The starting design is an 83-residue minibinder that lies along an exposed strand edge of its target, a universal stress protein from Actinoallomurus. All structures here are models, and each change in binding is computed, with no measurement to confirm it.

Target sequence: MTGDAPSNGEPAPILVGIDESPARTAALRWAVDQARRQGSRLRVVHAWELGPGEAAVLSHDEREQRRKAVVAGCRASIEEVLSRCAPDVAADIEILEGPAGPVLVELARNASLLVLATHDRPGRRRLTAQSVGHYCLSYASCPVVMVPGKPPDDEPPAPES

Starting design: MKKKVFEVRFPSDDNTVIYLKAEQYEEGDELSIFFPGRDGSNPLVKFRIVKEGDELVLEIIEADPGVEDEDDIEVKVYDLDDL

The binder's second strand pairs with the target's, V17 and Y19 making backbone hydrogen bonds to target M146 and V144. Binder K21 and Q24 reach the target backbone between L137 and S141, while binder F34, P36 and N42 rest on the target helix running from W30 to Q38. This design is the first baseline. Every replacement below is in the binder, and the residues it contacts are the target's.

The first mutant is Q24→Y + R38→K, both in loops. Q24 hydrogen-bonds to the backbone of A140 and S141, whereas binder R38 has no lasting contact. The expectation is that the pair leaves binding about unchanged, and the baseline stands. Y24 keeps the bond to A140 and lies against A140, S141 and C142, perhaps trading one hydrogen bond for packing; K38 remains unengaged.

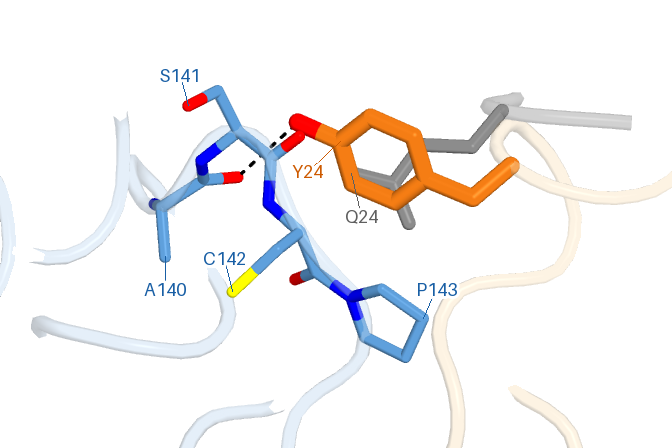
Q24→Y beside target A140 to P143, with the old side chain gray, the new one orange and target residues blue. Only one of the repeated predictions is pictured each time, with dashes for its possible hydrogen bonds; the text counts only contacts that most of the models share.

D13→Y replaces a loop aspartate that has no stable contact with the target. On this prediction, it would make binding stronger, and it becomes the baseline. Y13 finds no partner either, while binder K21 and Q24 lose their bonds to S138 and A140 respectively, so the contacts do not explain the gain.

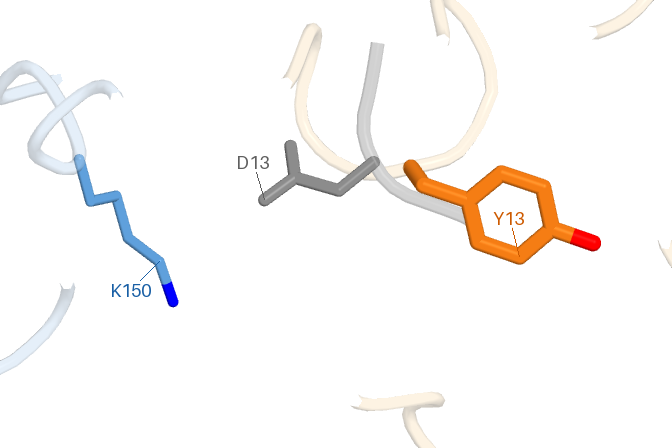
D13→Y with target K150.

R9→Y + N15→M + V17→H alters a first-strand arginine without a regular partner, a loop asparagine bonded to D120, and a second-strand valine that grazes M146 to P148. Modelled with the target, this mutant is seemingly a weaker binder and is set aside. It has no reliable placement. A bulkier, polar histidine might disturb the strand pairing, but the three effects cannot be separated.

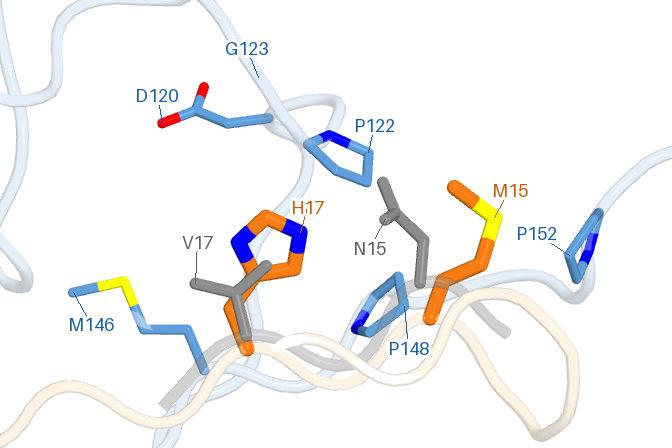
V17→H and N15→M with target D120, M146 and P148.

In S12→A + Y19→R + K21→S, loop residue S12 is free of the target, Y19 rests on L127, L137 and M146, and K21 bonds to the backbone of A140. The predicted verdict on binding is unfavorable, and the baseline is unchanged. The binder again lacks a dependable position. Putting a charge on a hydrophobic patch and shortening the lysine could both contribute.

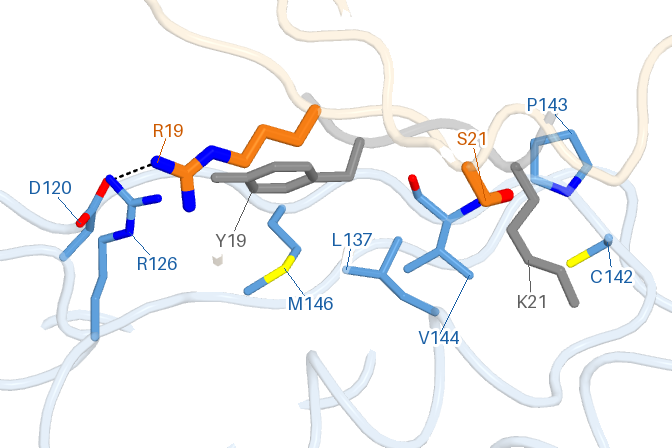
Y19→R and K21→S with target L137, C142, V144 and M146.

K3→R exchanges one basic residue for another near the N-terminus, where the lysine makes no persistent contact. The mutant is predicted to bind about equally well and is not adopted. R3 brushes S138, but the binder shifts and its Y19 leaves L127, so any small gain may be offset.

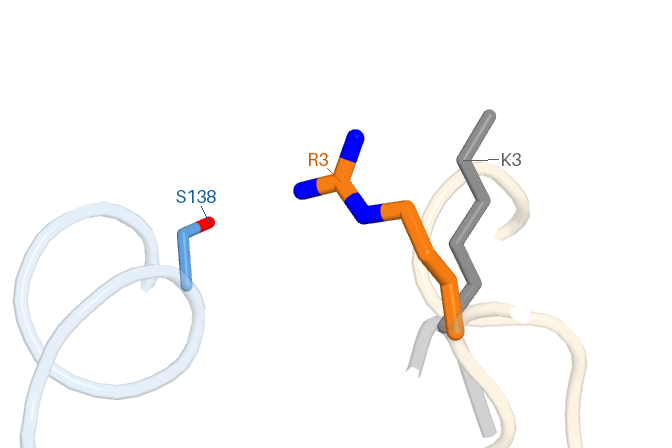
K3→R with target S138.

T16→I changes the loop residue just before the pairing strand, which lightly touches P148. The calculation suggests that binding stays much the same, so threonine remains. I16 settles against W30 and V147, the binder moves, and its K21 recovers the bond to S138. Isoleucine suits these nonpolar neighbours, yet the added contacts bring no evident advantage.

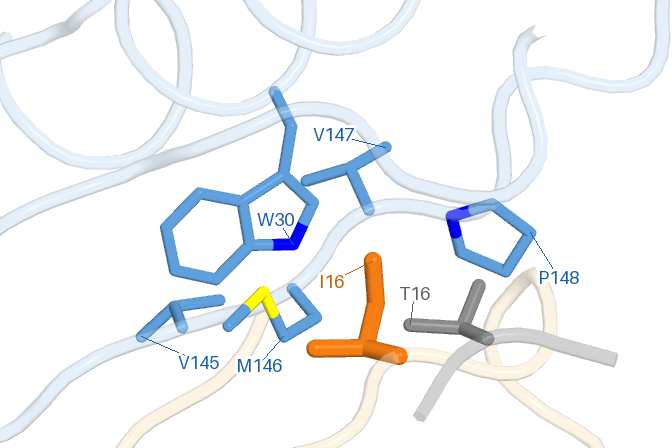
T16→I with target W30, V147 and P148.

D14→E + I18→V + F34→Y makes three conservative replacements. D14 skims P148 and I18 sits on V145, while third-strand F34 lies against Q34 and R37 and bonds through its backbone to W30. On this prediction, the set would weaken binding, and it is dropped. E14 and V18 keep their predecessors' contacts. Y34 retains R37 but loses the packing on Q34, to which its backbone bond moves, and the bonds of binder K21 and Q24 rearrange. A looser fit is plausible, though no single replacement can be blamed.

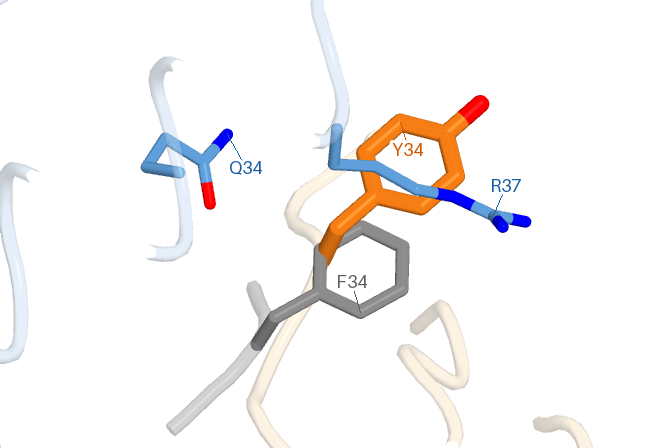
F34→Y with target Q34 and R37.

Y19→I changes only the strand tyrosine spanning L127, L137 and M146. The modelled mutant appears to be a far weaker binder, and tyrosine stays. No convincing complex emerges. Isoleucine is hydrophobic and favors strands, so the likely deficit is the reach and flat surface of the ring, which the earlier arginine also lacks.

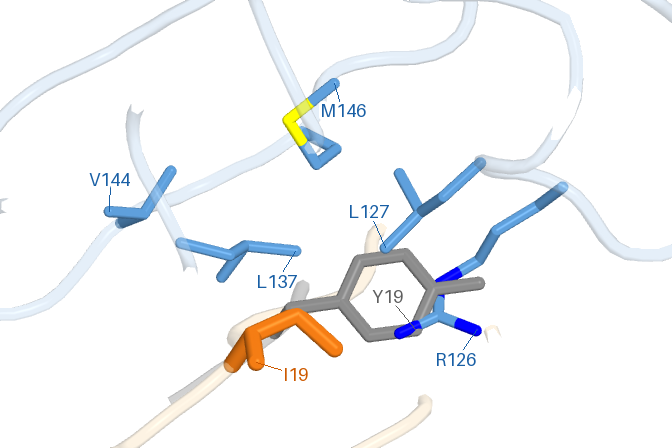
Y19→I with target L127, L137 and M146.

Q24→D replaces the glutamine bonded to the backbone of S141. Here the computed verdict on binding is strongly unfavorable, and the mutant is discarded. Its position on the target is uncertain. Since tyrosine is tolerated, glutamine itself seems dispensable; more probably, a short, negative side chain is ill suited to the backbone carbonyls nearby.

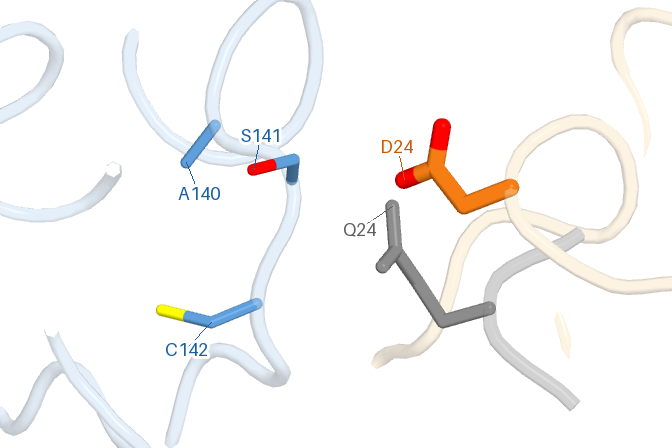
Q24→D with target A140, S141 and C142.

K3→R + Q24→L + N42→S revisits the unengaged K3 and the S141-bonded Q24, and alters a loop asparagine that leans on D33 and R37. This mutant probably binds better, according to the prediction, and becomes the baseline. R3 brushes S138, L24 nestles against S141 and C142, and S42 keeps the packing and backbone bond to R37 while giving up D33. Binder K21 also regains S138. K3→R alone is neutral, which points toward the other two replacements or the combination.

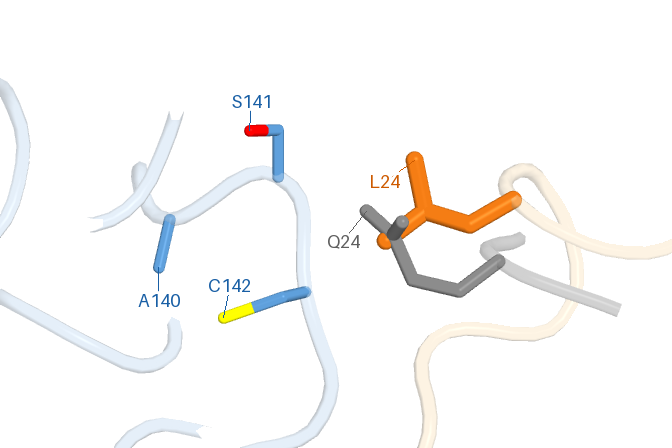
Q24→L with target A140, S141 and C142.

N15→D + D81→E changes two loop residues: N15 now just reaches P148, and D81 has no consistent partner. The expectation is that the pair strengthens binding, and both are carried forward. D15 sits more firmly on P148, while E81 stays clear of the target. The closer fit at position 15 may be responsible, but it is not tested alone.

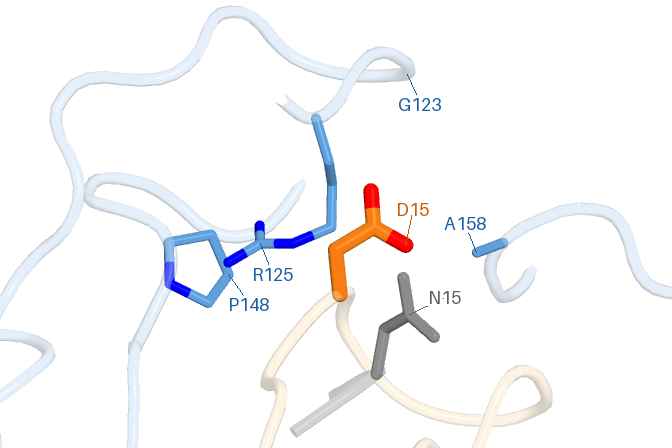
N15→D with target R125 and P148.

Y25→F removes the hydroxyl from a loop tyrosine in marginal contact with P143. On this prediction, binding would be weaker, so the baseline holds. F25 packs against P143 and binder L24 picks up C142, changes that leave the decline unexplained.

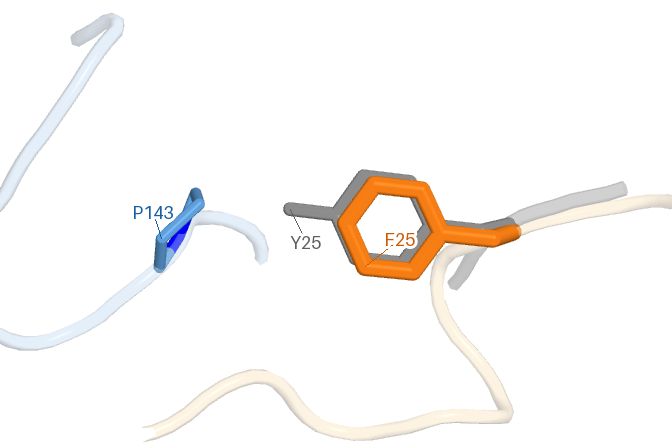
Y25→F with target P143.

D15→E + F34→S lengthens the aspartate on P148 and shrinks the phenylalanine that now covers R37 and Q38, with a backbone bond to Q34. In the modelled complex, this is seemingly a much weaker binder, and neither replacement is kept. The binder shifts, E15 moves to K150, and S34 only skims W30 and R37. Losing the ring's support on the helix is a likely cause, though the departure from P148 may also matter.

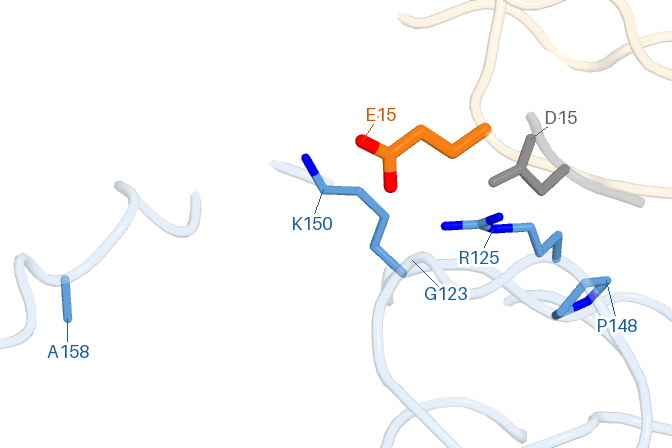
D15→E with target R125, P148 and K150.

Y13→Q returns to position 13, where tyrosine still has no lasting contact. The predicted verdict on binding is favorable, and this becomes the baseline. Q13 is equally detached, so the benefit may be indirect, perhaps through the shape of the loop.

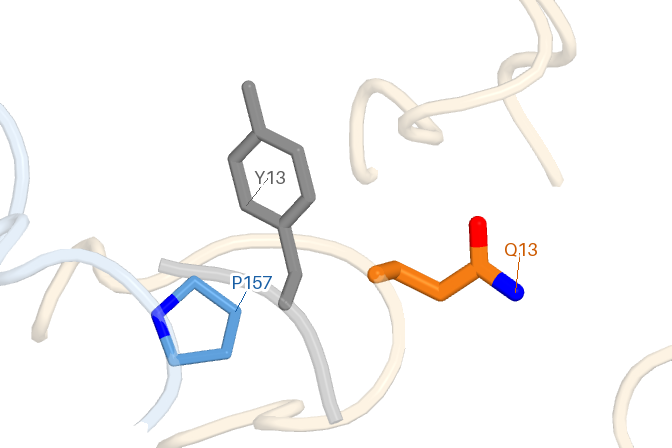
Y13→Q with target P157.

D14→G strips the side chain from a loop aspartate that now hydrogen-bonds to W30. The mutant is predicted to bind far worse and is not retained. G14 has no stable contact, and binder F34 loses its backbone bond to Q34. Glycine probably both removes an anchor and loosens the loop leading into the pairing strand.

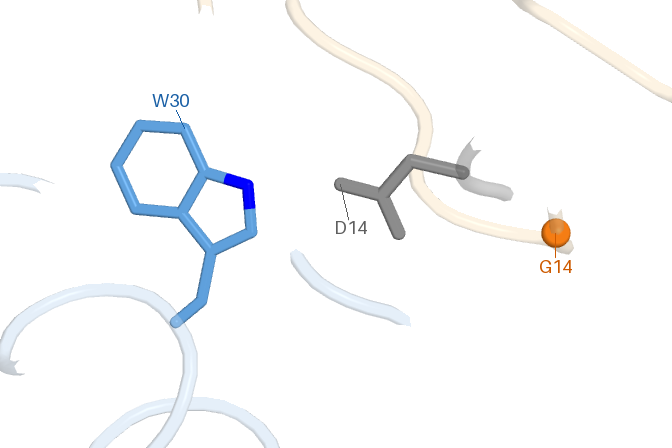
D14→G with target W30.

K21→P replaces the strand lysine that lies on L137 and bonds to the backbone of L137, S138 and A140. The calculation suggests that it greatly weakens binding, and lysine stays. P21 makes only glancing contact with A140, C142 and P143, and binder D15 comes off P148. Proline cannot donate hydrogen bonds to these carbonyls and may also distort the strand.

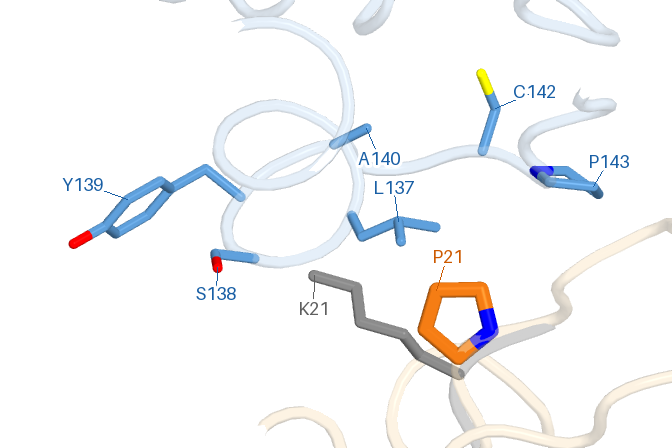
K21→P with target L137, S138, A140 and P143.

The best design overall is therefore the Y13→Q mutant, which differs from the start by K3→R + D13→Q + N15→D + Q24→L + N42→S + D81→E. Its interface is modelled with confidence, and it is predicted to bind far better than the starting design.

Final design: MKRKVFEVRFPSQDDTVIYLKAELYEEGDELSIFFPGRDGSSPLVKFRIVKEGDELVLEIIEADPGVEDEDDIEVKVYDLEDL

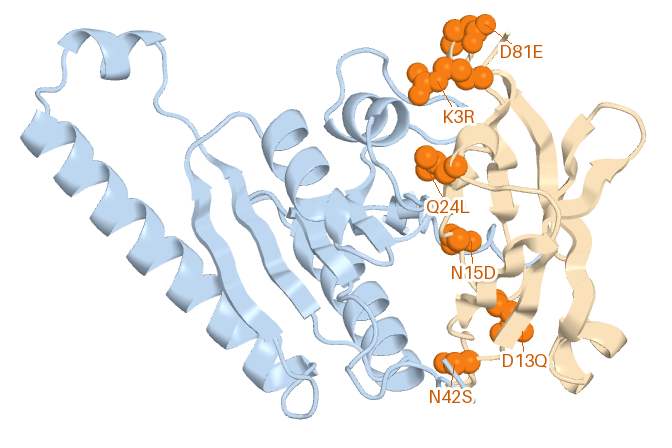
The whole final complex, with the target pale blue, the binder pale orange and the side chains that differ from the start as orange spheres.

For this target, the predictions favor a binder strand at positions 17 to 21 that pairs with target V144 and M146, carrying nonpolar side chains at 17, 18 and 20. The clearest preferences are an aromatic tyrosine at 19 over target L137 and M146, a long hydrogen-bond donor at 21 for the backbone from L137 to A140, and an aspartate at 14 for target W30. An uncharged residue such as leucine suits position 24, and tyrosine is preferred to phenylalanine at 25. Aspartate at 15 and phenylalanine at 34, against target P148 and the R37 helix respectively, are supported only by combined replacements. Glutamine is the best of the residues tried at 13, despite making no steady contact. The models argue against losing the ring at 19, placing a negative charge at 24, and introducing glycine at 14 or proline at 21.